Biochemist: How can a helical binder cover greasy side chains while also satisfying the polar groups of neighboring strands and loops? That is the problem at this site on the secondary thiamine-phosphate synthase enzyme from Halobacteria.

The target is: MSGSFTVETDHGVSVTDVTDLVTERVPDNVEDGICTVHVPHTTAGVTINEAESGLLADVETILSTLVSDDQAYRHDEIDDNATAHLRSMLLGSSVSVPITDGHLDLGTWQSILFFDGDGPRRRTVTVAIVGDS

The starting 71-residue minibinder is: HPTKEENQKRLKALRGVARLLKRDIRMDRIAVRMLRKNGMHDFADAVADGVRILIAMLALVLRAIADIENQ

The two are predicted to dock like this:
């Protein structure tokens, strides 16, 4: 089973909590299984973590350290967004969450976080659910 | 030159990223097997391609950690 939704992002770098949008796509008849969230965009990504501003800032700090704005990138010769591509690769394009007793198995402090490194954009997020009823 | 305090903050963040990458790789590998078993081959291939990238990124993060620890 698969579906999709759209995230409209603001200027620059942003993080959006998409947990509710993903939860809405878990069918009522799946008791145990896996939910995979996939971002089919090279300048966006997805992760699971706490939606706490200090932690998100720490992640942004390390992304800026690993992929510095001060370096010359060959991709910037055509699009001026090389850092968005590279930072998105570090976060990843998919996450997978178990479904247990009909619910996403997310801890109290776990959110599904959508990252956009090159906003403003209309971003598609795809969701696939596989499981037993 | 980064200070000792700055390096400790960088190590904490890098170790956190490494833990997240390891979890995502593990869970996505399970997902790929289940997606393929259920005939969702194109979706599974997209996830598997992403896993290969995550493995490469984890290696880079682990190298960055080692470089700081060896200073």
């Amino acid at each position: 089973m698969s579906g999709s939704f759209t995230v409209e992002t603001d200027h620059g770098v942003s993080v959006t909590d998409v947990t509710d949008l993903v939860t809405e796509r878990v069918p009522d008849n799946v008791e145990d299984g896996i939910c995979t969230v996939h971002v089919p965009h090279t300048t966006a990504g997805v992760t699971i973590n706490e939606a706490e501003s200090g932690l998100l800032a720490d992640v942004e700090t390390i992304l800026s350290t690993l992929v510095s704005d001060d370096q010359a990138y060959r991709h910037d010769e055509i699009d001026d967004n090389a850092t968005a591509h590279l930072r998105s690769m570090l976060l990843g394009s998919s996450v997978s969450v178990p479904i247990t007793d009909g619910h996403l198995d997310l801890g109290t402090w776990q959110s599904i976080l959508f990252f956009d490194g090159d906003g403003p954009r209309r971003r598609t997020v795809t969701v696939a659910i596989v499981g037993d009823s | 030159h980064p200070t000792k305090e700055e390096n400790q903050k960088r190590l904490k963040a890098l170790r956190g990223v490494a833990r997240l990458l390891k979890r995502d790789i593990r869970m996505d590998r399970i997902a790929v097997r289940m997606l393929r078993k259920n005939g969702m081959h194109d979706f599974a291939d997209a996830v598997a391609d992403g896993v290969r990238i995550l493995i490469a990124m984890l290696a880079l993060v682990l190298r960055a950690i080692a470089d700081i620890e060896n200073q």

Structural biologist: Every structure and binding effect here is computed, not measured.

Biochemist: Would binding suffer with V17M, in the binder's first helix?

Structural biologist: No, it is predicted to improve, and the mutation is carried forward. Val17 only grazes the target's Ile62, while methionine also brushes Leu63 and Leu90. The longer chain probably reaches this hydrophobic patch more easily.

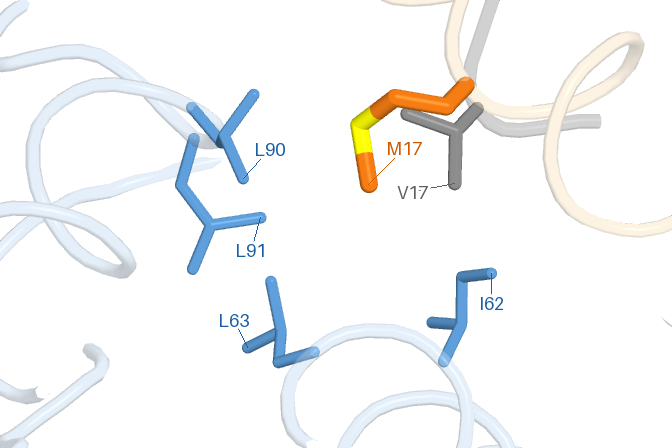
V17M, with the old side chain gray, the new one orange, and target residues Ile62, Leu63, Leu90 and Leu91 blue. Each close-up shows one of several predicted models, with close polar atoms joined by dashes; the text goes by what most predictions agree on, which may be fewer bonds.

Biochemist: Against the best design so far, does M57F in the second helix improve binding?

Structural biologist: No, predicted binding declines sharply. Met57 rests against the target's Met89 and Leu90, but phenylalanine yields no reliable bound structure. A rigid ring may not fit there.

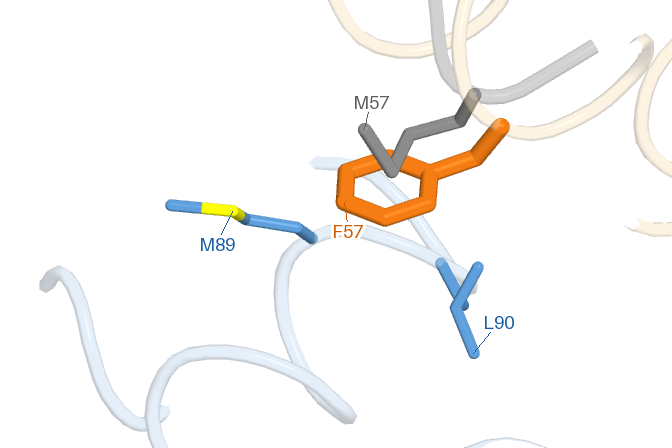
M57F beside target residues Met89 and Leu90.

Biochemist: Is it fair to say that D28S, in the first helix, outperforms the best design so far?

Structural biologist: No, it is predicted to underperform badly. Asp28 lies against the target's Ser94 and hydrogen-bonds to the side chain and backbone of Ser96. With serine, perhaps too short for those bonds, the binder's placement is uncertain.

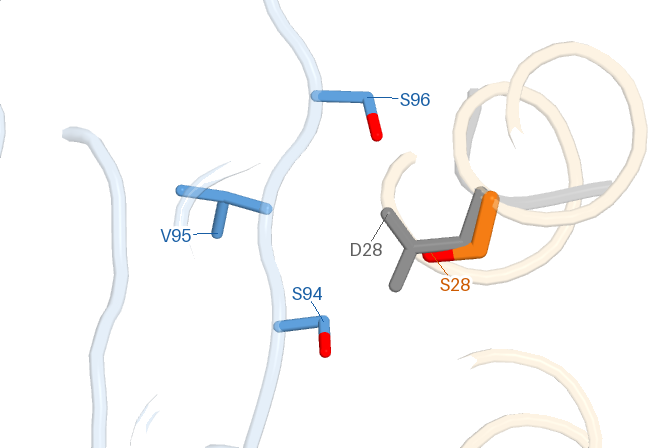
D28S with target residues Ser94, Val95 and Ser96.

Biochemist: Stronger or weaker with M27A, next door?

Structural biologist: Much weaker, by prediction. Met27 covers the target's Ser96 and Pro98, and alanine gives no trustworthy complex. A lone methyl group presumably cannot replace that packing.

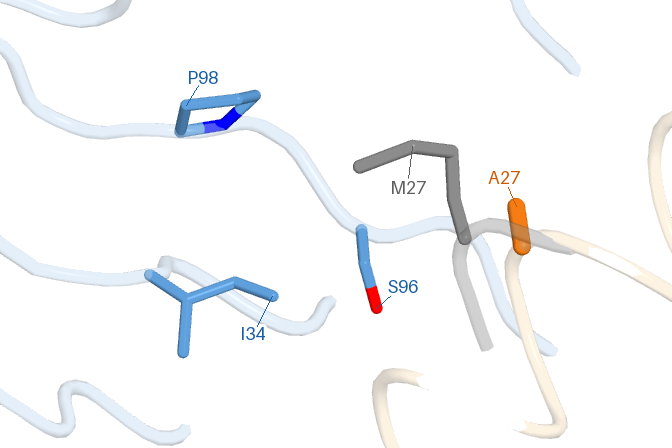
M27A near target residues Ile34, Ser96 and Pro98.

Biochemist: Would L54V, in the second helix, hurt binding?

Structural biologist: Yes, modelled binding suffers greatly. Leu54 sits against the target's loop residue Gly92, which valine hardly reaches. Glycine has no side chain, so the binder probably must supply the length.

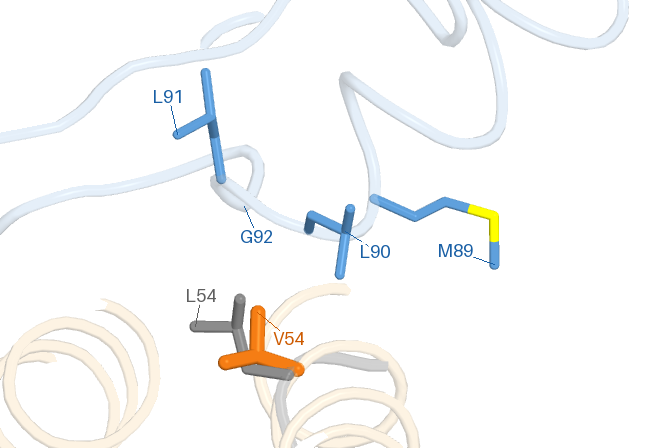
L54V with target residues Met89 through Gly92.

Biochemist: Does D24E, in the first helix, improve on the best design so far?

Structural biologist: No, predicted binding is on a par, so Asp24 stays. Aspartate skims the target's Thr47, Leu91 and Val95. Glutamate hydrogen-bonds to Thr47 and presses on Val95, yet these closer contacts bring no evident gain.

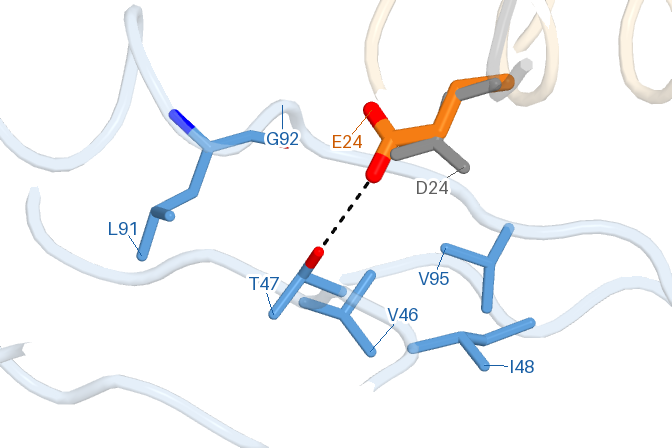
D24E near target residues Thr47, Leu91 and Val95.

Biochemist: Does L35Y, further along that helix, outperform the best design so far?

Structural biologist: It does, by a large predicted margin, and it is kept. Leu35 leans on the target's Val130. Tyrosine retains that contact, adds packing against Thr36 and Ala128, and hydrogen-bonds to both their backbones and the Thr36 side chain. A hydroxyl-tipped ring seems to suit these partly polar strands, although binder residues Phe43 and Val47 lose contact with the target's Thr126 and Ser94, respectively.

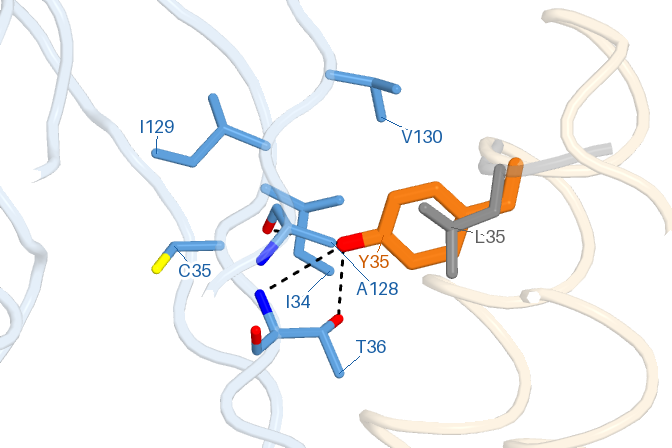
L35Y among target residues Thr36, Ala128 and Val130.

Biochemist: Which word fits binding with D24K, stronger or weaker?

Structural biologist: Weaker, as computed. Replacing aspartate's light contacts, lysine meets the target's Val95 and hydrogen-bonds to the backbones of Val46, Leu91 and Ser94. The binder's Asp28 trades packing for a hydrogen bond with that serine, while its Arg23 loses both packing and a backbone bond to the target's Ile48. The new positive charge may displace the neighboring arginine.

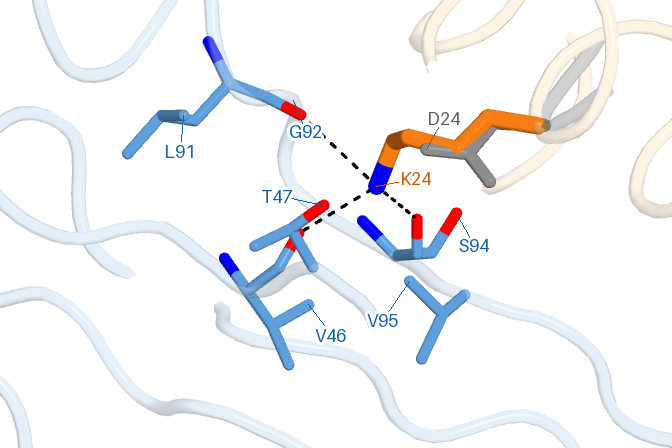
D24K with target residues Val46, Leu91, Ser94 and Val95.

Biochemist: If L21Q were made in the first helix, would binding suffer?

Structural biologist: No, it is expected to improve, so Gln21 joins Met17 and Tyr35. Leucine scarcely meets the target's Leu90, whereas glutamine hydrogen-bonds to its backbone. The amide likely satisfies a polar group that a hydrocarbon cannot.

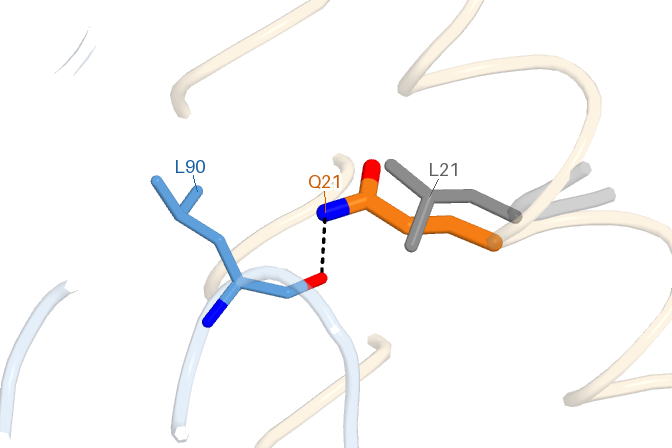
L21Q beside the target's Leu90.

Biochemist: Compared with that design, does the adjacent K22R improve binding?

Structural biologist: No, computed binding is level, and Lys22 stays. Neither side chain makes lasting contact with the target.

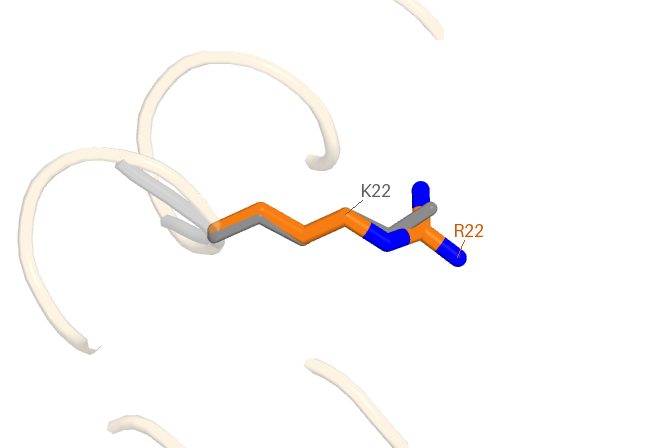
K22R, with no target residue close enough to draw.

Biochemist: Is it accurate to say M17L beats the best design so far?

Structural biologist: No, they are predicted to be on a par, and Met17 remains. Methionine now nestles against the target's Leu66 and Leu90, while leucine holds only Leu90. Both extend further than valine, which may be what counts.

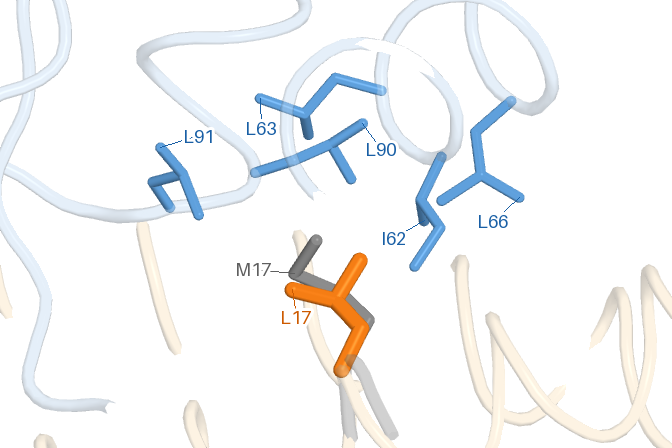
M17L near target residues Ile62, Leu66 and Leu90.

Biochemist: Stronger or weaker with L14V, a helical turn earlier?

Structural biologist: Neither, the prediction is about equal, so Leu14 stays. Its packing against the target's Leu66 fades to a light touch with valine, suggesting that a snug fit is dispensable here.

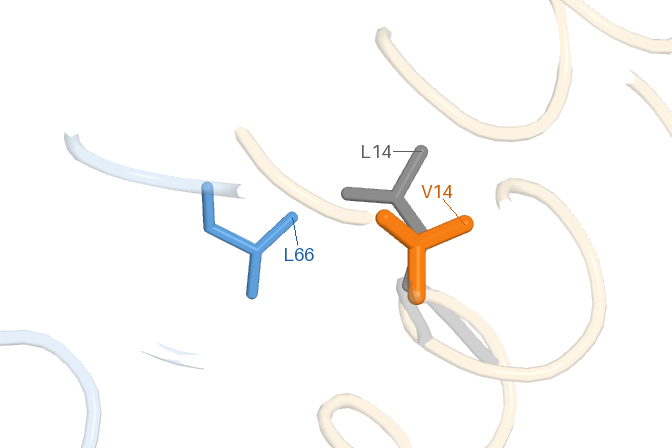
L14V beside the target's Leu66.

Biochemist: Would binding suffer with D28K?

Structural biologist: Yes, severely, in the prediction. Lysine keeps the packing against the target's Ser94 and hydrogen-bonds to its side chain and backbone, but aspartate's bonds to Ser96 disappear. The binder's Arg23 also lets go of the target's Ile48. The new bonds apparently cannot compensate.

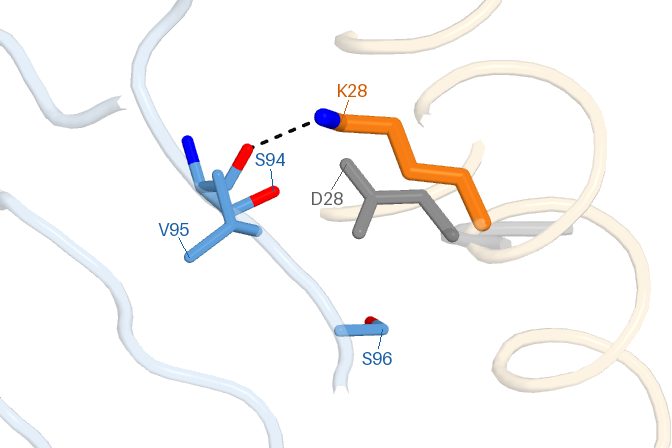
D28K with target residues Ser94, Val95 and Ser96.

Biochemist: Does D28W bind better than the best design so far?

Structural biologist: No, predicted binding falls steeply, with no dependable placement of the binder. Tryptophan is bulky and probably cannot reproduce aspartate's bonds to the target's Ser96.

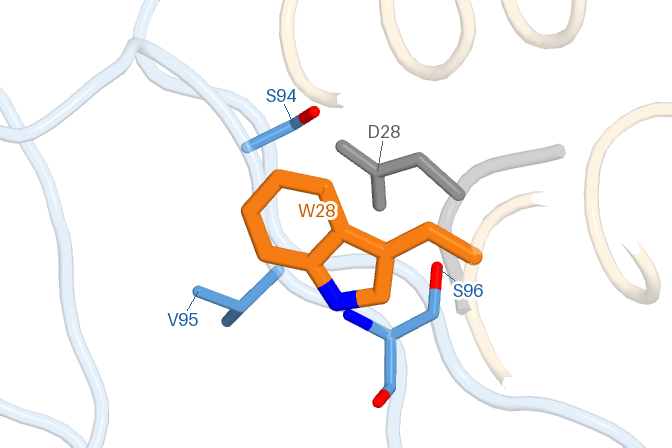
D28W with target residues Ser94, Val95 and Ser96.

Biochemist: Would you say M57Q outperforms the best design so far?

Structural biologist: No, modelled performance is similar, and Met57 stays. Glutamine keeps the contact with the target's Met89 but drops Leu90. Given the phenylalanine result, a slim, flexible chain may matter more than hydrophobicity.

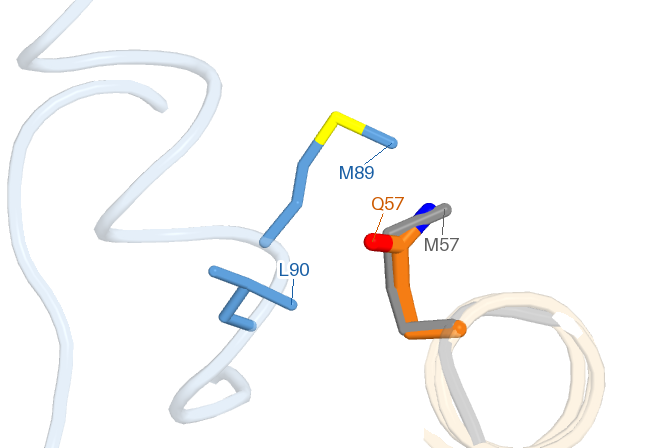
M57Q beside target residues Met89 and Leu90.

Biochemist: And L14F, stronger or weaker?

Structural biologist: Neither, predicted binding is about equal, so it is not adopted. Phenylalanine lies against the target's Leu66 as leucine does. This position seems to accept hydrophobic residues of varied size.

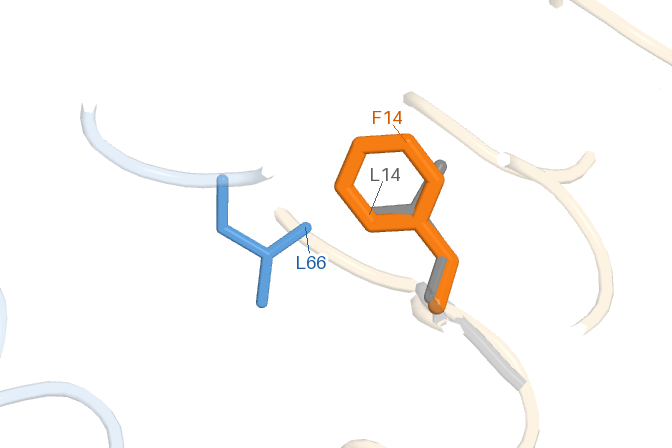
L14F beside the target's Leu66.

Biochemist: Would L20Q, in the first helix, cost any binding?

Structural biologist: No, it is predicted to hold steady, and Leu20 stays. Leucine brushes the target's Thr47, Ile48 and Asn49. Glutamine settles against Ile48, but the binder's Arg23 loses its packing and backbone bond there, so the changes may cancel.

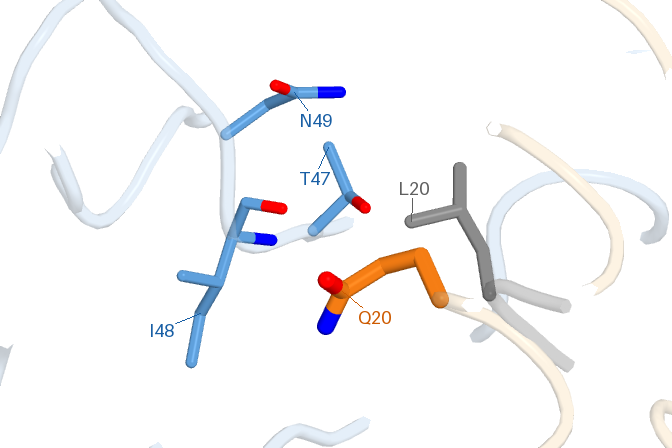
L20Q near target residues Thr47, Ile48 and Asn49.

Biochemist: Which design is best overall?

Structural biologist: The one carrying V17M+L21Q+L35Y, which has a confidently modelled interface and is predicted to bind far better than the start.

Its sequence is: HPTKEENQKRLKALRGMARLQKRDIRMDRIAVRMYRKNGMHDFADAVADGVRILIAMLALVLRAIADIENQ

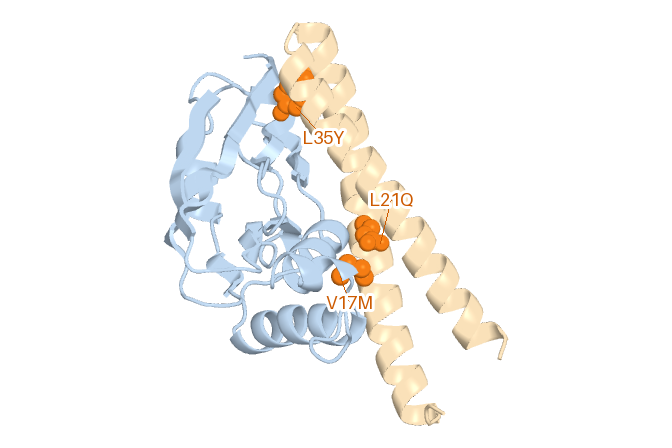
The final complex, with the target pale blue, the binder pale orange, and the side chains changed by V17M+L21Q+L35Y as orange spheres.

Biochemist: So what does this target want from a binder?

Structural biologist: The predictions favor hydrophobic packing combined with well-placed hydrogen bonds, often to the target's backbone. For those bonds, they favor binder Tyr35 at the target's Thr36 and Ala128, binder Asp28 at its Ser96, and binder Gln21 at its Leu90. For packing, they favor binder side chains with reach: Met27, Leu54, methionine or leucine at 17, and flexible methionine or glutamine at 57. Binder positions 14, 20 and 22 tolerate the mutations tried.

They disfavor shortening the binder's Met27 or Leu54, replacing Asp28, and putting phenylalanine at 57 or lysine at 24. Extra hydrogen bonds alone do not ensure better predicted binding, particularly when existing contacts are lost in exchange.